# Binder design review: the FabR interface

The target was the bacterial HTH-type transcriptional repressor FabR.

Target sequence: FYRHFAELDELGLALVDEGGVALRQLMRQARKRIARNGSAISTSVDTFMEYLGNNSNLFRLMLRESTGVSKPFRTAIKAEIDHFVTELAADLARIADEENRPLSDSKLVADAMVTLVFNQGAEALDATPPEKEALKDKLKTELRMILVGSRTIARHKR

Starting minibinder: MSEEARKLFEEQMKELEEDKKEFIEELEEESDDDDDSDDIIIAIVFLSIFRLLFRLPFIILYNS

Structure prediction before any mutation:
């Protein structure tokens, strides 16, 4: 952990100045491709892998601290992820209910999807280009299986 | 110094949240098909993940 706060402040300003603008532009491009071509899963997975490739050091830092020796960092990261999963679950449940295609356990769906995406992202960091393409295909399939499975369970409530 | 970075970061997070909400509303207005619904849900998952990935490094750098 850096103790010289001036260096950390410069990194924080760089995240805001360059990282935030770049992320918003990447999201805008992904939105355009989804609207034009219709494959949200493919576009989203490709965009995610591109983001990780451009930000691998930051993603490695997050992964290291989530399982590292610092209990305060592990706790803070876990709490933030849990909070985010809860917000995502609420969005998913609302949309699924509005479309009259409810999910079984939207919180579990959100948690499973976030966990899979992070795990596949971690594996992709050291992957060769052919391995990365296989990981993308695997991730697309896994995400759709979770969604279809949750809807099927909800329809056949036991 | 860190106050300036924190304030700017909070502004970017607010903008990302507004962008996400606007995108969700656009997708809901355009969704008339069950196949489109699955794609919309997956897109929303990744939009949320991008926002989380932007926020997590900041938490590590400015939170103990």
């Amino acid at each position: 952990f850096y103790r010289h706060f001036a260096e950390l402040d410069e990194l924080g300003l760089a995240l805001v100045d360059e990282g935030g603008v770049a992320l918003r532009q990447l999201m805008r491009q992904a939105r355009k491709r989804i609207a034009r071509n219709g494959s949200a899963i493919s576009t989203s997975v490709d965009t995610f892998m591109e983001y990780l490739g451009n930000n691998s050091n930051l993603f490695r830092l997050m992964l290291r601290e989530s399982t590292g020796v610092s209990k305060p960092f592990r706790t803070a990261i876990k709490a933030e992820i849990d909070h985010f999963v809860t917000e995502l679950a609420a969005d998913l449940a609302r949309i699924a209910d509005e479309e009259n295609r409810p999910l079984s356990d939207s919180k579990l769906v959100a948690d499973a999807m976030v966990t899979l995406v992070f795990n596949q992202g971690a594996e992709a960091l050291d992957a060769t280009p052919p391995e990365k393409e296989a990981l993308k295909d695997k991730l697309k399939t896994e995400l759709r299986m979770i969604l279809v499975g949750s809807r099927t369970i909800a329809r056949h409530k036991r | 110094m860190s106050e300036e970075a924190r304030k700017l970061f909070e502004e970017q997070m607010k903008e990302l949240e507004e962008d996400k909400k606007e995108f969700i509303e656009e997708l809901e207005e355009e969704s008339d098909d069950d196949d489109d619904s699955d794609d919309i849900i997956i897109a929303i998952v990744f939009l949320s993940i991008f926002r989380l990935l932007f926020r997590l490094p900041f938490i590590i750098l400015y939170n103990s």

All structures were generated by modeling and all binding effects were predicted from them, not measured.

## The binder's termini and the start of helix 2

Trial 1 applied Met1Phe, Glu26Asp and Tyr62Lys to the starting binder, which served as the first reference, or best design so far. Met1 had grazed target Asp9, Glu26 had formed a salt bridge with target Arg31, and Tyr62 had brushed target Leu8 and Gly12. Modeling suggested that the binder lost affinity. Phe1 and Asp26 kept the old contacts, but Lys62 found no steady partner, and binder Ser37 and Val45 lost contacts elsewhere. No single mutation could be blamed.

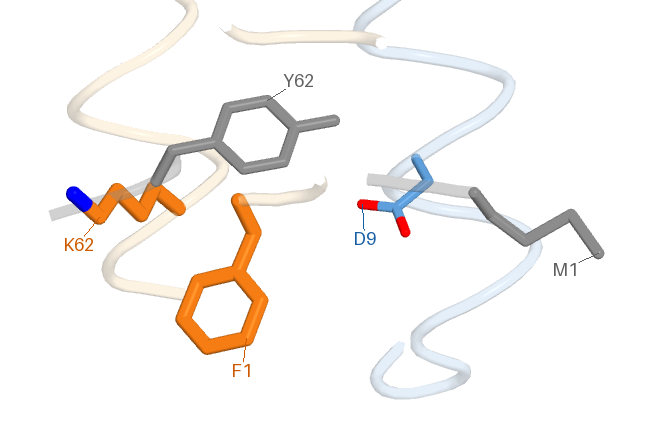
Met1Phe and Tyr62Lys with target Asp9, the old binder overlaid on the new pose; old side chains are gray, new ones orange and target residues blue. In every panel, a dashed line is a polar contact in that particular model; some don't hold up in repeat predictions, and the text doesn't count them.

Trial 2 made Met1His alone, again replacing the residue that grazed target Asp9. Predicted binding was about the same. His1 held no steady contact, suggesting that this terminus contributed little.

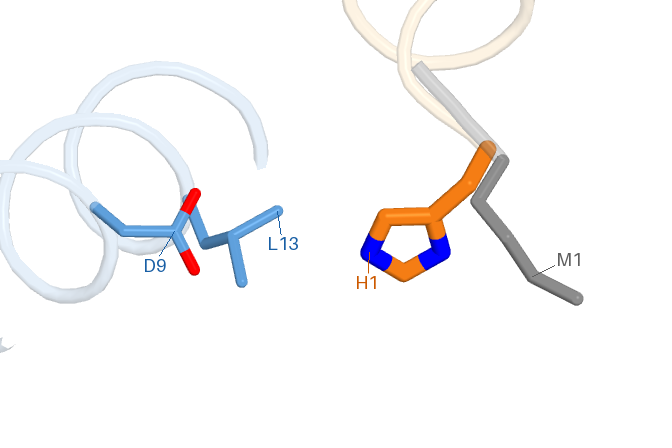
Met1His with target Asp9 and Leu13.

Trial 3 combined Asp39Asn, Leu47Met and Leu61Ala. Asp39 had lain against target Ala40 and paired with Arg144, while Leu47 and Leu61 had only skimmed target Met27 and Leu15, respectively. Computed target engagement was comparable to the reference. Asn39 traded the salt bridge for hydrogen bonds to the target backbone at Gly38 and Ala40, Met47 settled against Met27, and Ala61 lost touch. Gains and losses may have canceled.

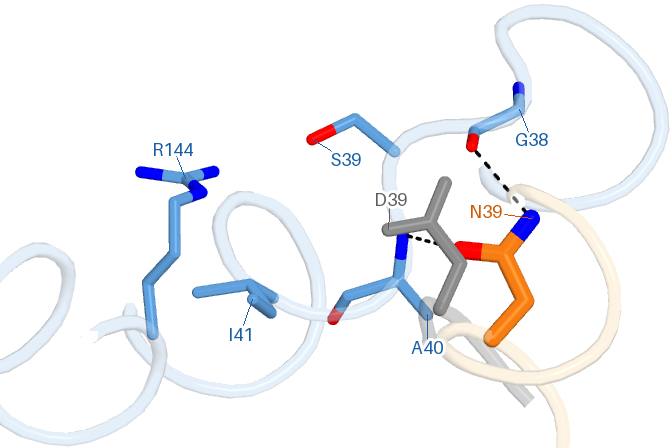
Asp39Asn with target Gly38, Ser39, Ala40, Ile41 and Arg144.

## The middle of each helix

Trial 4 made Phe50Leu in helix 2, where the ring had contacted target Leu23, Met27, Thr47, Phe48 and Tyr51. The variant was predicted to outperform the reference and replaced it. Leu50 kept only Leu23, Phe48 and Tyr51, but binder Phe23, Leu27 and Ile41 gained packing on target Ala30, Ile34 and Ile95, respectively. The smaller hydrophobic side chain may have let both helices seat better.

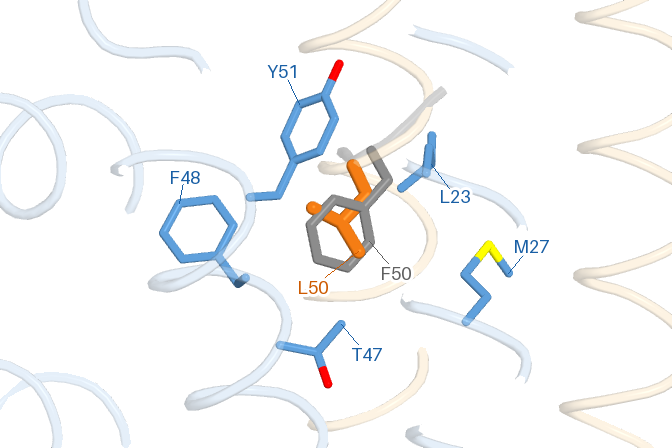
Phe50Leu with target Leu23, Met27, Thr47, Phe48 and Tyr51.

Trial 5 introduced Ile41Met, Leu47Gln and Ser48Leu. Ile41 had rested on target Ile95 and Leu147, Leu47 had grazed target Ser44, and Ser48 had met target Phe84. In the model, the binder retained about the same affinity. Met41 additionally reached target Leu92 and Ala96, Gln47 stayed peripheral, and Leu48 still met Phe84. The helix 1 packing gained in trial 4 disappeared, perhaps offsetting the longer methionine's reach.

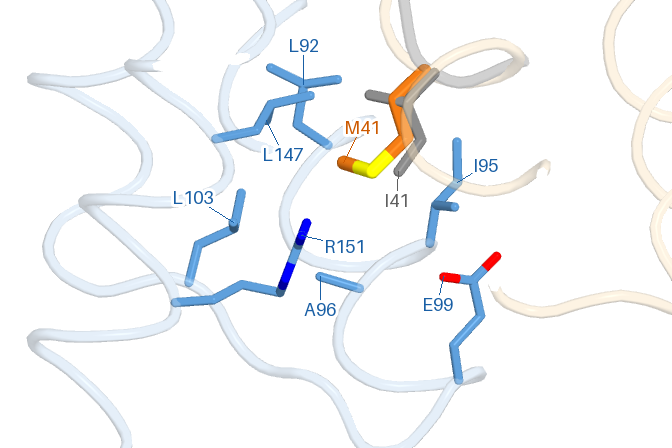
Ile41Met with target Leu92, Ile95, Ala96, Glu99, Leu103, Leu147 and Arg151.

Trial 6 made Asp19Ile in helix 1, where the aspartate had formed a salt bridge with target Arg24. Binding was expected to be essentially unchanged. Ile19 lay against target Arg24, Met27 and Arg28, while binder Gln12 gained a hydrogen bond to Arg24. Arginine's aliphatic stem can support nonpolar packing, which may have compensated for the lost charge pair.

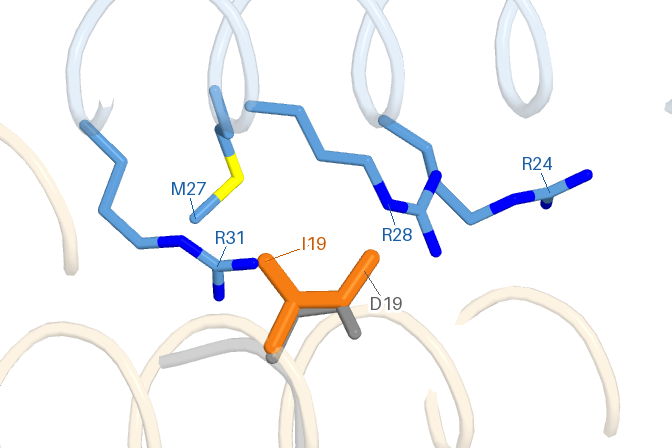
Asp19Ile with target Arg24, Met27, Arg28 and Arg31.

## Helix 1 and the aromatic residues of helix 2

Trial 7 combined Gln12His, Asp33Gly and Pro57Phe. Gln12 had loosely touched target Val16, Asp17, Gly20 and Arg24, the loop residue Asp33 had no steady partner, and Pro57 had rested on target Leu58. Predicted engagement improved greatly, and this design became the reference. His12 hydrogen-bonded to target Asp17 and packed against Gly20 and Val21, while Phe57 spread across target Tyr51, Asn55, Leu58 and Phe59. Gly33 made no steady contact. Both rings plausibly filled unused space, and removing a proline may have steadied helix 2, but the credit could not be divided.

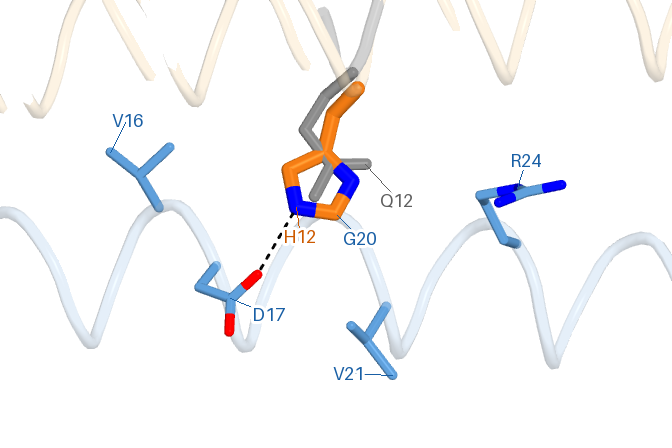
Gln12His with target Val16, Asp17, Gly20, Val21 and Arg24.

Trial 8 applied Glu4Arg, His12Ala and Phe58Leu. Glu4 had skimmed target Leu13, His12 had engaged target Asp17, Gly20 and Val21, and Phe58 had covered target Val16. The set was predicted to underperform the reference. Arg4 packed on Leu13 and Leu58 kept Val16, but Ala12 had no lasting contact. Losing the histidine was the likeliest cause, though it was not isolated here.

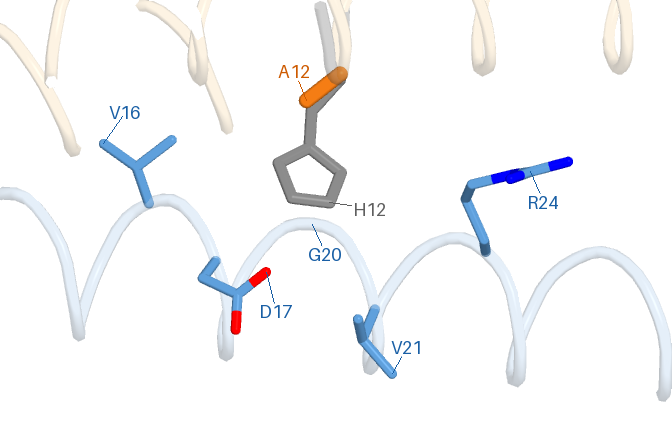
His12Ala with target Val16, Asp17, Gly20, Val21 and Arg24.

Trial 9 introduced Leu8Arg, Phe9Trp and Phe46Lys. Leu8 had lain along target Leu13, Val16 and Asp17, and Phe9 had brushed Val16. Phe46 had sat among target Ser44, Val45, Phe48, Val117, Leu139 and Leu143. Modeling suggested a large loss of affinity. Arg8 formed a salt bridge with Asp17 and Trp9 packed on Val16, but Lys46 lost Phe48, Val117 and Leu143. Burying a charge in this hydrophobic pocket probably outweighed those gains, although all three mutations came together.

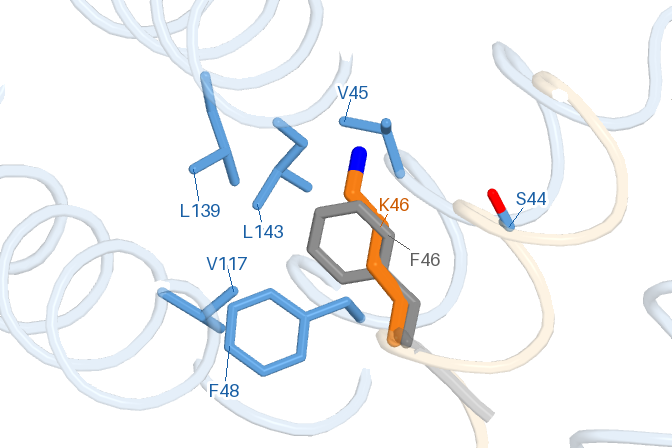
Phe46Lys with target Ser44, Val45, Phe48, Val117, Leu139 and Leu143.

Trial 10 combined His12Ser, Glu15Tyr and Asp39Gln. His12 had hydrogen-bonded to target Asp17, while Glu15 and Asp39 had paired with target Arg24 and Arg144, respectively. Predicted binding was weaker. Ser12 only grazed the target, and Tyr15 and Gln39 kept their packing without the salt bridges. Any of these polar losses could have contributed.

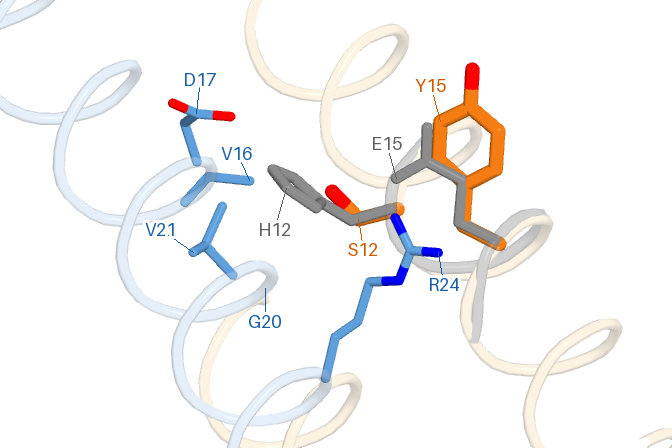
His12Ser and Glu15Tyr with target Val16, Asp17, Gly20, Val21 and Arg24.

Trial 11 made His12Asn alone, replacing the ring that contacted target Asp17, Gly20 and Val21. Computed engagement fell below the reference. Although asparagine can donate hydrogen bonds, Asn12 made only glancing contacts. This isolated the histidine's value and suggested that the site needed the ring's shape and reach, consistent with the glutamine, alanine and serine variants.

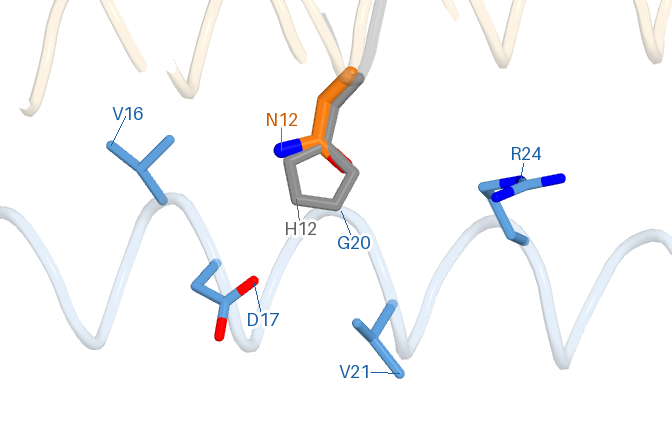
His12Asn with target Val16, Asp17, Gly20, Val21 and Arg24.

## Either side of the connecting loop

Trial 12 applied Glu28Met, Ser37Val and Ala43Leu. Glu28 had brushed target Ile95, Ser37 had hydrogen-bonded to target Glu99, and Ala43 had rested on target Ala40. The set was predicted to outperform the reference and was carried forward. Val37 packed against target Glu99 and Arg101, whereas Met28 and Leu43 touched the target only lightly. Binder Ile41 and Val45 both gained contact with target Leu92, so closer nonpolar packing at the start of helix 2 may have been responsible. No mutation was tested separately.

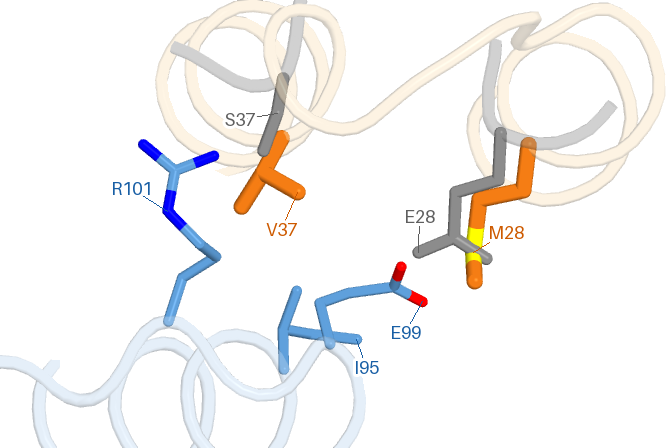
Ser37Val and Glu28Met with target Ile95, Glu99 and Arg101.

## The C-terminal part of helix 2

Trial 13 made Ile59Leu, at a residue that had leaned on target Glu80. Modeling suggested that the binder retained its affinity. Leu59 shifted to target Phe73, Ala76 and Ile77, apparently exchanging one adequate resting place for another.

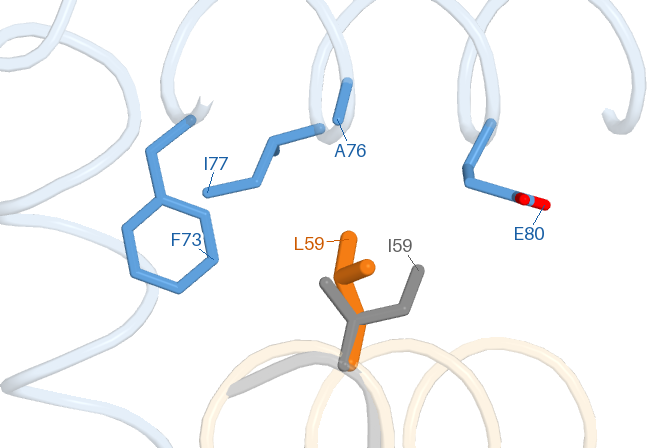
Ile59Leu with target Phe73, Ala76, Ile77 and Glu80.

Trial 14 made Ile59Lys, starting from the same contact with target Glu80. Predicted binding was about the same. Lys59 touched target Phe73 and formed a salt bridge with Glu80, but binder Arg55 lost its own bridge to that glutamate. The new pair may simply have replaced the old.

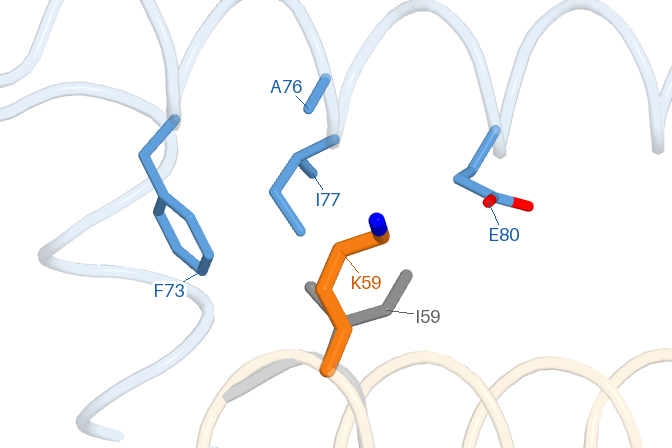
Ile59Lys with target Phe73, Ala76, Ile77 and Glu80.

Trial 15 made Phe54Tyr, where the ring had covered target Gly19, Gly20 and Leu23. Computed engagement remained comparable to the reference. Tyr54 kept that packing and added a hydrogen bond to the backbone of target Val16, which perhaps only repaid the cost of taking its hydroxyl out of water.

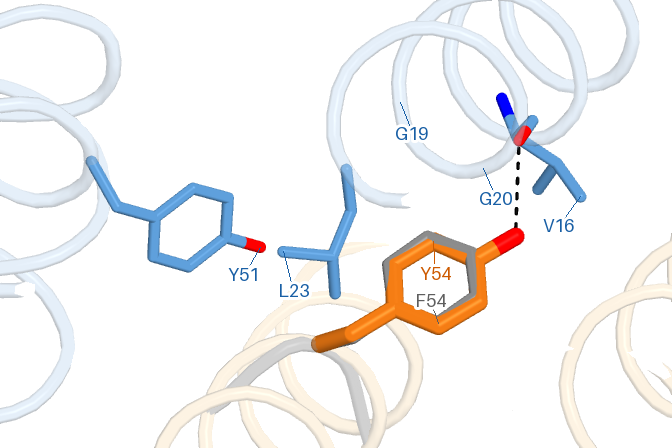
Phe54Tyr with target Val16, Gly19, Gly20, Leu23 and Tyr51.

Trial 16 combined Leu53Gln, Leu56Met and Ile59Met. Leu53 had nestled among target Phe48, Tyr51, Phe59 and Phe118, Leu56 had contacted target Met62, Ile77, Glu80 and Ile81, and Ile59 had met Glu80. The set was predicted to underperform the reference. Gln53 lost Phe48, Met56 lost Glu80, and Met59 added target Ala76 and Ile77. A polar amide in an aromatic pocket was the most plausible cause, though it was not tested alone.

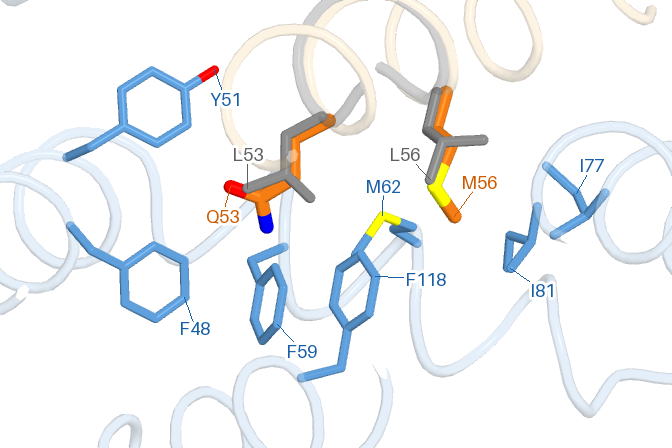
Leu53Gln and Leu56Met with target Phe48, Tyr51, Phe59, Met62, Ile77, Ile81 and Phe118.

## The whole interface

The best design came from trial 12 and carried Gln12His, Glu28Met, Asp33Gly, Ser37Val, Ala43Leu, Phe50Leu and Pro57Phe. It was predicted to bind far better than the start, with a confidently modeled interface.

Final minibinder: MSEEARKLFEEHMKELEEDKKEFIEELMEESDGDDDVDDIIILIVFLSILRLLFRLFFIILYNS

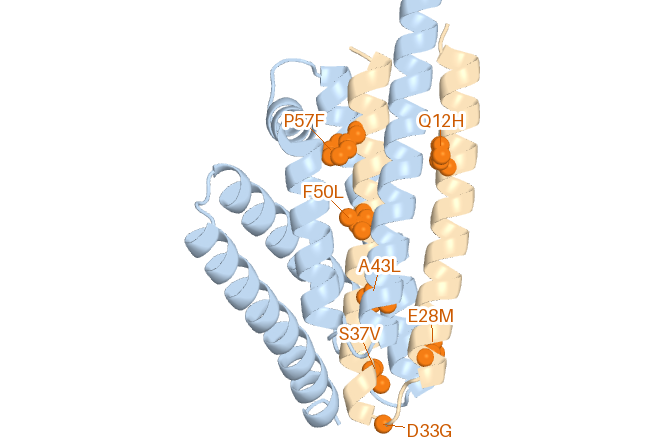
The final complex, with the target pale blue, the binder pale orange and side chains that differ from the start as orange spheres.

The predictions favored a hydrophobic helix 2, with binder Phe46, Ile49, Leu50, Leu53 and Phe57 covering the target surface around Phe48, Tyr51, Phe59 and Val117. Leucine was preferred to phenylalanine at binder position 50, and the largest gain included an aromatic ring at 57. Val37, Ile41 and Val45 extended the binder's packing toward target Leu92 and Glu99.

On helix 1, the models favored histidine at position 12, facing target Asp17, Gly20 and Val21. Acidic binder residues met target Arg24, Arg31, Arg144 and Arg151, although the bridges from Asp19 and Asp39 appeared replaceable. Binder positions 1, 54 and 59 tolerated the single mutations tried, without predicted benefit.

The predictions argued against smaller residues at binder position 12 and, on the evidence of combined mutations, against a charge at 46 or a polar side chain at 53. An added hydrogen bond or salt bridge did not by itself ensure better predicted binding.